User: The target is formate dehydrogenase from Actinomycetota.

Target sequence: MITERLVAMANQIALGVPDRRHVSEQVAVHLRSFWAPSMIDELAAYAPAHEGELQPEVLAALAVLRPQEVSHG

Starting antibody Fv, numbered sequentially along each chain: VH: QVQLVQSGAEVKKPGASVKVSCKASGYTDKNLQANWMRQAPGQGLEWMGWIVEFGNPETYADKFQGRVTFTLDTSISTAYMELSRLRSDDTAVYYCARPLDTDGVTIILAIWGQGTLVTVSS VL: DVVMTQSPLSLPVTLGQPASISCRSSQSLQDSTGDNYLHWYLQKPGQSPQLLIYEASNRLSGVPDRFSGSGSGTDFTLKISRVEAEDVGVYYCMQNYDVPFTFGQGTKLEIK

Folding the sequences together gives this model.
């Protein structure tokens, strides 16, 4: 329930960025500035299995804010 | 340099409403936003919630839900907090604050207004 | 809600002596990248709170280097290596890991 709200709001932020050349950067700035870190953690944990539900620029922003490491290397 | 300037002190009767303004000067970012806190006389700080131009997932702390409304007027770079159905225990200094963004780092609640004393008495 | 517990609540200190303030949270303030969302503020008499330390250990520009922060997860400490008269006021820890953002009760530092 809360995750669905996070997805919808993140997509709305991306769609609302006026400068389409810098959408992913603006989304990352917005989330870093205004979202609680727990909400970013929740969305970042959700995104890998549900990429089709998120705007590409949201996925790019999450990769910057919460880089994944592959521990088996 | 960003400064937050709040409206002046107010005296209200129980049951009334109060609207506190918080004007950002020196602001160069189009994204207006505010966090609101209060501090009862001799007491600690309490976060009331936050507002940003395009919204955030949770705006009001549960304690204030239904009595507080945050609004923005981007044309004059001003945020507002309105608290309704005032009680004597709403007597407090009300603060607005915002993050400072520098070199890709967001420093939460770095910039504070001077505070607005709201006194609720019969 | 995340409960923030400070100790001591009253801290009388002799000028030039060190001071230490503890802050404990009811849950971890650490995000998935390892950052700790714990911040320290000083409210001098009659003033708005001012940020000293952000994300547990980072001094805000302009804050004297006698202030330092440490800790992670649920246990955090603010230290002042040598207390000066201008350090008088109430110190608050605050978390913004989860909403609602919450403050500790405050530690009143006084010169004795």
């Amino acid at each position: 329930m809360i995750t669905e709200r996070l997805v919808a709001m993140a997509n709305q932020i991306a769609l609302g960025v006026p400068d389409r050349r810098h959408v992913s950067e603006q989304v990352a700035v917005h989330l870093r500035s205004f979202w609680a870190p727990s909400m970013i953690d929740e969305l970042a944990a959700y995104a890998p299995a549900h990429e089709g539900e998120l705007q590409p620029e949201v996925l790019a922003a999450l990769a910057v804010l919460r880089p994944q490491e592959v521990s088996h290397g | 340099q960003v400064q937050l300037v709040q409206s002046g002190a107010e005296v209200k009767k129980p049951g009334a409403s109060v609207k506190v303004s918080c004007k950002a000067s020196g602001y160069t970012d189009k994204n207006l936003q505010a966090n609101w806190m209060r501090q009862a006389p001799g007491q600690g700080l309490e976060w009331m919630g936050w507002i940003v131009e395009f919204g955030n997932p949770e705006t009001y702390a549960d304690k204030f839900q239904g009595r507080v409304t945050f609004t923005l007027d981007t044309s004059i770079s001003t945020a507002y907090m309105e608290l309704s159905r005032l009680r004597s225990d709403d007597t407090a200094v009300y603060y607005c604050a915002r993050p400072l963004d520098t070199d890709g780092v967001t420093i939460i609640l770095a910039i504070w207004g001077q505070g607005t004393l709201v006194t609720v008495s019969s | 809600d995340v409960v923030m517990t400070q100790s001591p609540l009253s801290l009388p200190v002799t000028l030039g002596q060190p001071a230490s303030i503890s802050c404990r949270s009811s849950q971890s303030l650490q995000d998935s990248t390892g950052d700790n969302y714990l911040h320290w503020y000083l409210q001098k008499p009659g003033q708005s709170p001012q940020l000293l330390i952000y994300e547990a250990s980072n001094r805000l520009s302009g804050v004297p280097d006698r202030f330092s922060g440490s800790g992670s997860g649920t246990d955090f400490t603010l230290k002042i290596s040598r207390v000066e008269a201008e350090d008088v006021g109430v110190y608050y820890c605050m978390q913004n890991y989860d909403v609602p953002f919450t403050f500790g009760q405050g530690t009143k530092l006084e010169i004795k």

All structures and binding effects here are computed, and none has been measured. Does VL Ser32 to Asn cost us anything in binding?

Model: Yes, predicted binding falls. The serine hydrogen-bonds to target Asp41 and Arg66, and its backbone also bonds to that aspartate. The asparagine variant cannot be placed reliably, so the cause is unclear.

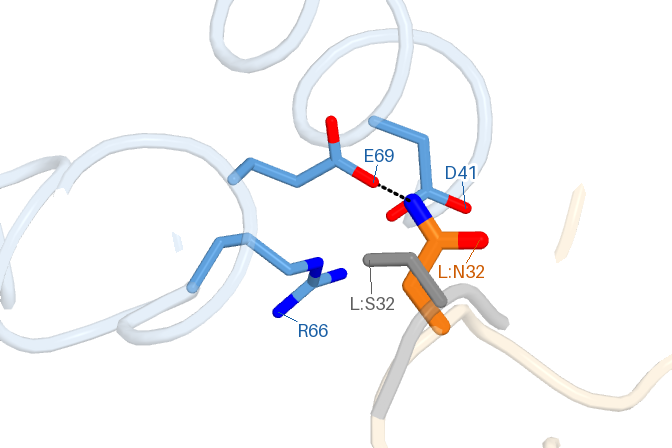
VL Ser32 to Asn, with the old side chain gray, the new one orange, and target Asp41, Arg66 and Glu69 blue. Each close-up shows one of several predicted models, with close polar atoms joined by dashes; some don't hold up in repeat predictions, and the text doesn't count them.

User: Does VH Phe54 to Leu with VL Phe101 to Tyr strengthen binding?

Model: No, predicted binding stays about the same. VH position 54 goes from grazing target Gly16 to grazing target His30, while either ring at VL position 101 only brushes target Ala36. Neither mutation is kept.

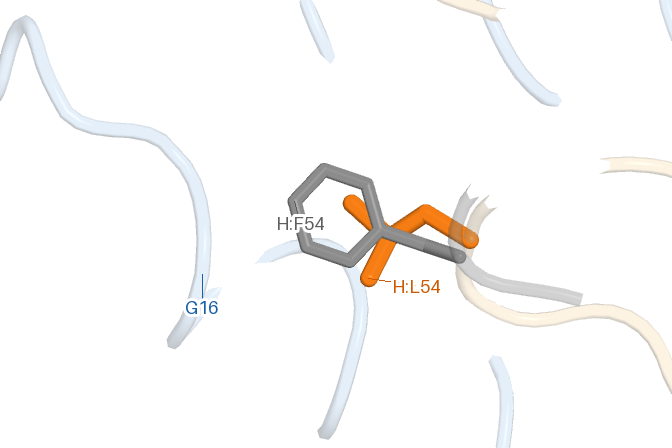
VH Phe54 to Leu, with target Gly16.

User: So if I introduce VL Val99 to Ile, does binding go down?

Model: No, it is predicted to hold steady. Valine rests against target Met39, whereas isoleucine only skims target Met1 and Ala36, which suggests that this valine contact contributes little. The starting design remains the running best.

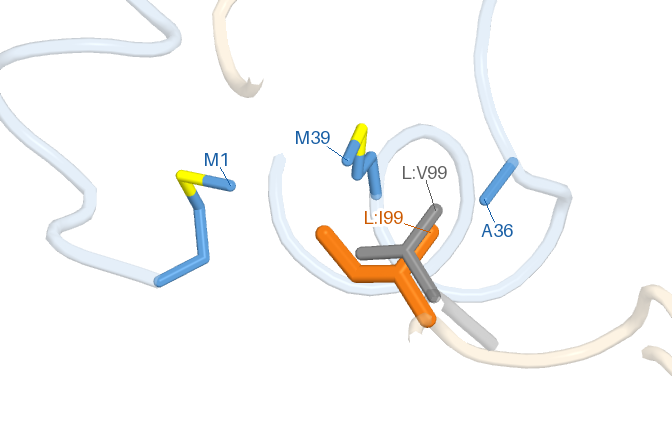
VL Val99 to Ile, with target Met1, Ala36 and Met39.

User: Would the VH Gln33 to Asn variant bind less well than the running best?

Model: No, it is expected to bind better, and it becomes the running best. Both amides lie against target Phe34. Asparagine is one carbon shorter and may fit more comfortably beside the ring, though the contacts alone do not explain the gain.

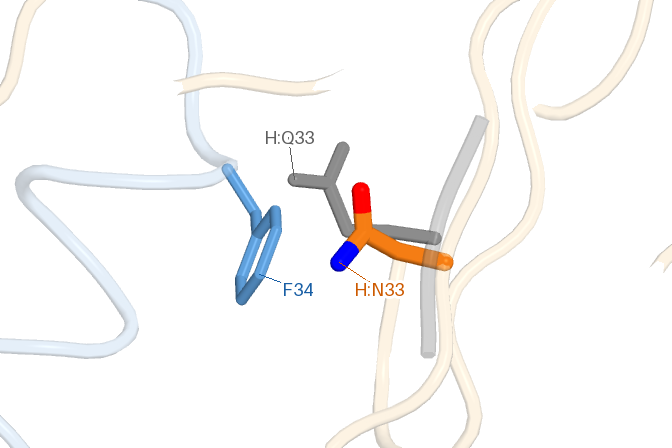
VH Gln33 to Asn, with target Phe34.

User: Does VH Gly104 to Glu with VH Thr106 to Trp cost us any binding?

Model: No cost is predicted; binding holds. The glycine's faint contact with target Arg32 disappears, and glutamate finds no stable partner despite its complementary charge. Tryptophan keeps the threonine's contact with target Arg32 and also reaches Ser33. With no net benefit, both mutations are set aside.

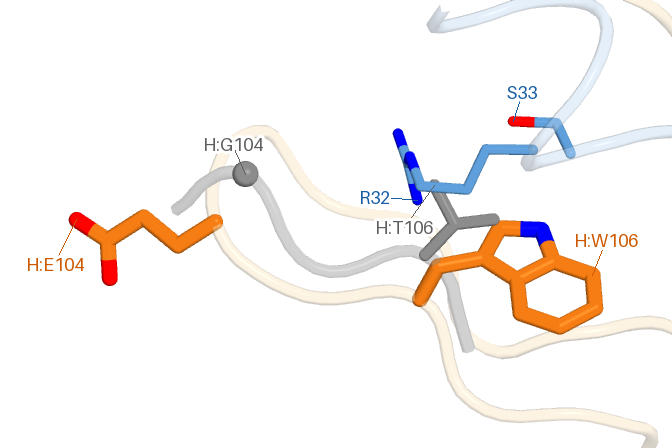
VH Thr106 to Trp and VH Gly104 to Glu, with target Arg32 and Ser33.

User: Does VH Asn56 to Ile strengthen binding?

Model: No, predicted binding gets much weaker. Asparagine only brushes target Met9 and Phe34, and the variant has no dependable bound structure. Such light contacts do not explain the loss; perhaps branched isoleucine distorts CDR-H2, since asparagine allows backbone turns that isoleucine resists.

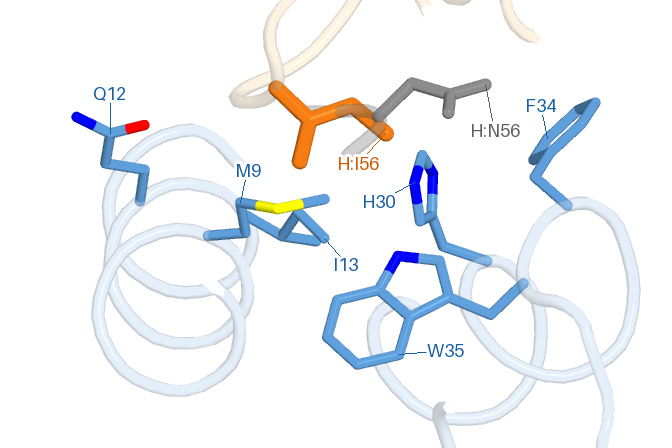
VH Asn56 to Ile, with target Met9, Gln12, Ile13, His30, Phe34 and Trp35.

User: So if I introduce VH Asn33 to Lys and VL Tyr97 to Trp, does binding go down?

Model: Yes, it is predicted to drop sharply. The asparagine sits against target Phe34. The tyrosine covers target Pro37 and Ser38, makes backbone hydrogen bonds with that serine, and also bonds to target Asp41. The variant's placement is uncertain. A charge beside the phenylalanine or a bulkier ring could be responsible, but this trial cannot separate them.

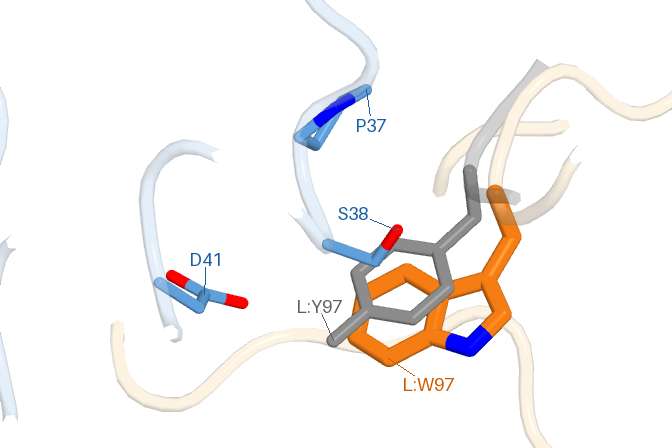
VL Tyr97 to Trp, with the variant laid onto the earlier design's pose, beside target Pro37, Ser38 and Asp41.

User: Would the VH Pro57 to Val variant bind less well than the running best?

Model: No, it is expected to bind far better, and it is carried forward. Proline contacts target Met1, Leu6, Met9, Trp35 and Met39, while valine settles against target Met9, Gln12 and Ile13. VH Trp50 gains contacts with target Met9 and His30, plus a hydrogen bond to the target Phe34 backbone. VL Asp31 no longer sits close to the like charge of target Asp41, although VL Tyr97 loses its bond to that residue. Replacing the rigid proline plausibly lets the whole interface seat better.

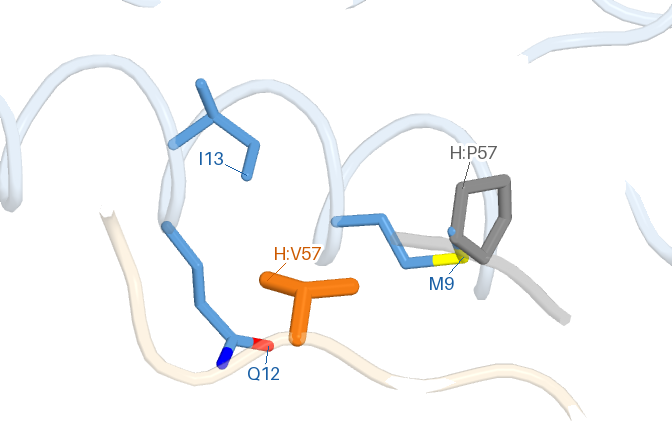
VH Pro57 to Val, with the old binder laid onto the new pose, beside target Met9, Gln12 and Ile13.

User: Does VL Tyr37 to Leu with VL Phe101 to Met cost us anything?

Model: Yes, a great deal of predicted binding is lost. The tyrosine leans on target Pro37, and the phenylalanine lightly touches target Phe34 and Ala36. No trustworthy arrangement emerges for the variant. Aromatic faces pair well with proline, so losing that pairing may hurt, but either mutation could be responsible.

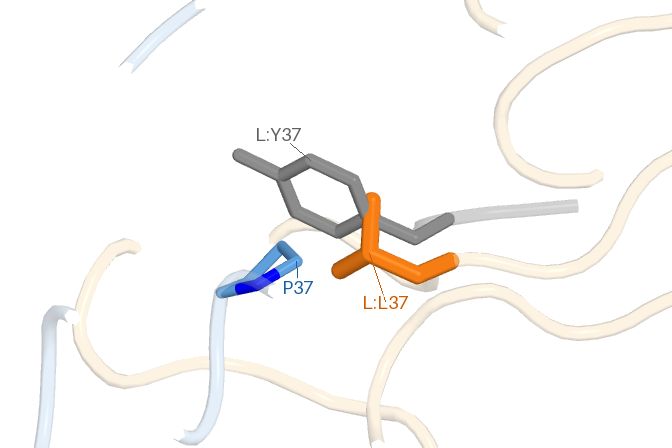
VL Tyr37 to Leu, with target Pro37.

User: Does VL Ser32 to Lys strengthen binding?

Model: No, modeled binding stays about the same, so serine stays. Its hydrogen bonds to target Asp41, Arg66 and Glu69 give way to lysine resting against that aspartate. The VH Gly55 backbone bond to target Gln12 and the VL Asp31 salt bridge to target Arg66 also go. A positive charge near acidic residues may compensate; the serine's bonds do not appear indispensable.

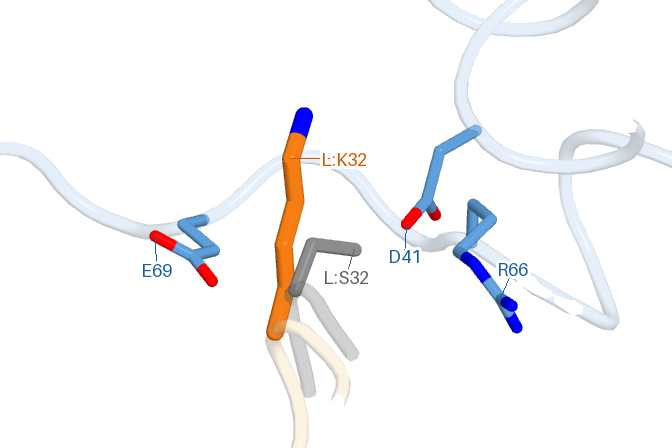
VL Ser32 to Lys, with target Asp41, Arg66 and Glu69.

User: So if I introduce VH Thr102 to Tyr and VL Phe101 to Tyr, does binding go down?

Model: No, predicted binding goes up, and both are kept. Neither residue at VH position 102 makes lasting target contact. VL Tyr101 turns light contacts into packing against target Ala36 and a hydrogen bond to the target Phe34 backbone. Its added hydroxyl is a plausible contributor, but the mutation is never tried alone, and it makes no such bond when paired earlier with VH Phe54 to Leu.

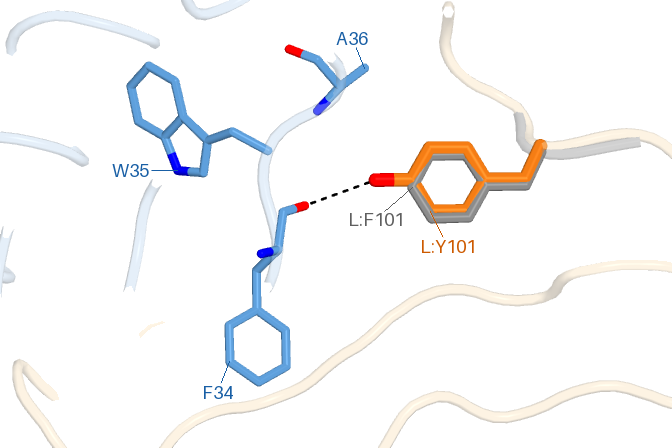
VL Phe101 to Tyr, with target Phe34, Trp35 and Ala36.

User: Would a variant with VL Asn96 to Ile and VL Tyr97 to Val bind less well than the running best?

Model: Yes, less well, according to the prediction. VL position 96 skims target Ala36 and Pro37 either way. Valine loses the tyrosine's packing against target Pro37 and its backbone bonds with target Ser38, leaving only glancing contacts. VH Asp101 also loses its salt bridge to target Arg32. The missing ring may matter most, though the mutations are not separated.

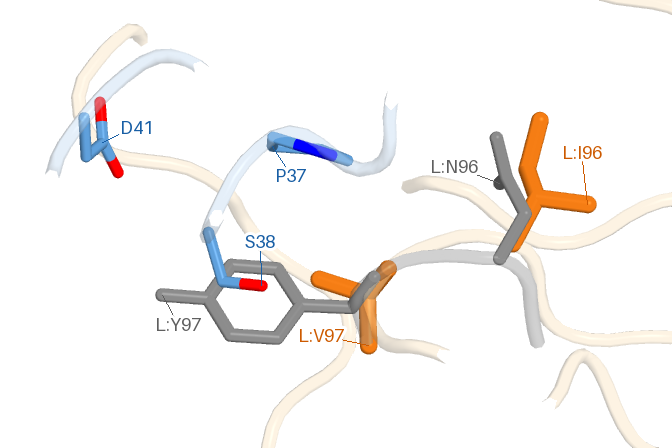
VL Tyr97 to Val and VL Asn96 to Ile, with target Pro37, Ser38 and Asp41.

User: Does VL Asp31 to Ser with VL Val99 to Ile cost us any binding?

Model: No, it gains predicted binding and becomes the running best. VL position 31 trades a salt bridge with target Arg66 for packing against target Pro37, while isoleucine keeps the valine's contact with target Met39. Isoleucine alone is neutral in the starting design, which hints that the small, uncharged serine helps, but the surrounding interface has since changed.

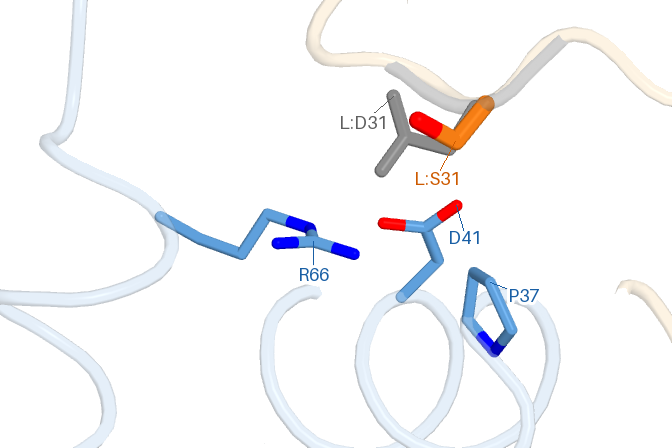
VL Asp31 to Ser, with target Pro37, Asp41 and Arg66.

User: Does VH Gly55 to Asp with VH Gly104 to Asp strengthen binding?

Model: No, computed binding gets far weaker. VH position 55 still only grazes the target around Gln12 and Ile13, and VH position 104 loses its backbone bond to target Arg32 without finding another partner. VH Trp50 loses its contacts with target Met9 and His30 and its bond to Phe34. VH Phe54 does gain target Ile13 and His30, and VL Tyr97 regains its bond to target Asp41. Either glycine may permit a loop shape or close approach that aspartate disfavors.

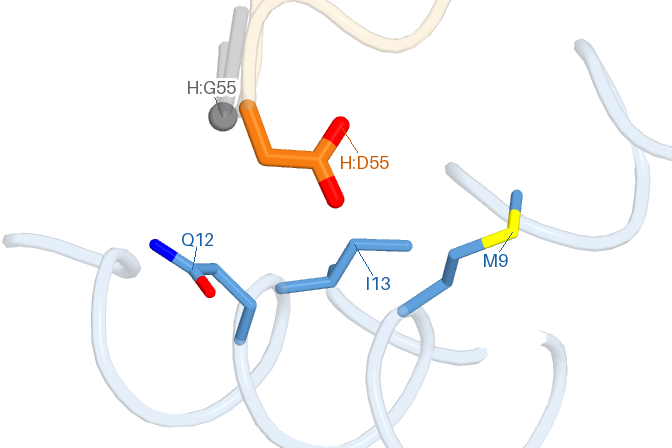
VH Gly55 to Asp, with the old binder laid onto the new pose, beside target Met9, Gln12 and Ile13.

User: So if I introduce VH Asp101 to Tyr, does binding go down?

Model: Yes, it is predicted to drop. Both residues touch target Val29, but tyrosine replaces the salt bridge to target Arg32 with a hydrogen bond to target Ser33, which VH Ile108 now contacts too. The charge pair seems worth more than these additions, so aspartate stays.

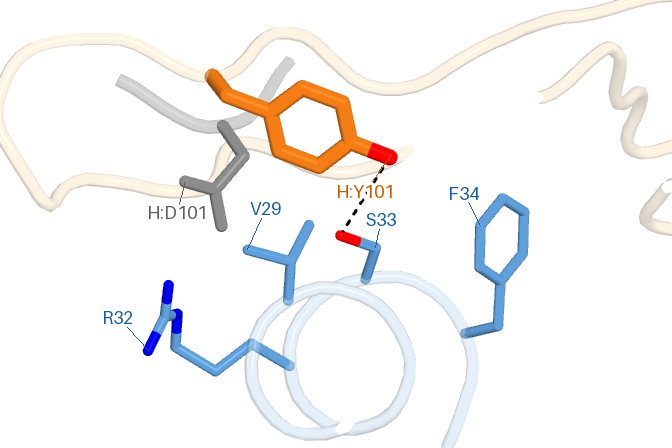
VH Asp101 to Tyr, with target Val29, Arg32, Ser33 and Phe34.

User: Which design is best overall, and what does this target want?

Model: The best carries VH Gln33 to Asn, Pro57 to Val and Thr102 to Tyr, with VL Asp31 to Ser, Val99 to Ile and Phe101 to Tyr. It is predicted to bind far better than the start, with a confidently modeled interface.

Its sequence: VH: QVQLVQSGAEVKKPGASVKVSCKASGYTDKNLNANWMRQAPGQGLEWMGWIVEFGNVETYADKFQGRVTFTLDTSISTAYMELSRLRSDDTAVYYCARPLDYDGVTIILAIWGQGTLVTVSS VL: DVVMTQSPLSLPVTLGQPASISCRSSQSLQSSTGDNYLHWYLQKPGQSPQLLIYEASNRLSGVPDRFSGSGSGTDFTLKISRVEAEDVGVYYCMQNYDIPYTFGQGTKLEIK

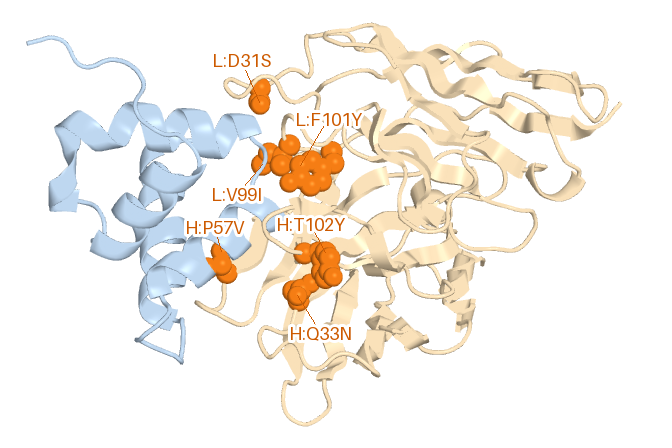
The whole final complex, with the target pale blue, the binder pale orange and side chains that differ from the start as orange spheres.

The predictions favor surrounding target Phe34 with a short amide at VH Asn33 and nonpolar surfaces from VH Trp50, Val52 and Pro99, while VL Tyr101 bonds to the target backbone. The largest modeled gain comes from compact, hydrophobic VH Val57 against target Met9, Gln12 and Ile13.

They also favor acidic VH Asp101 opposite target Arg32, aromatic VL Tyr37 and Tyr97 with small VL Ser31 around target Pro37, and backbone bonds to target Ser38. VL position 32 accepts serine or lysine, and VL position 99 valine or isoleucine.

They disfavor asparagine at VL position 32, isoleucine at VH position 56 and tyrosine at VH position 101. On the evidence of paired mutations only, they also argue against lysine at VH position 33, aspartate in place of VH Gly55 and Gly104, and replacing the VL tyrosines that flank target Pro37.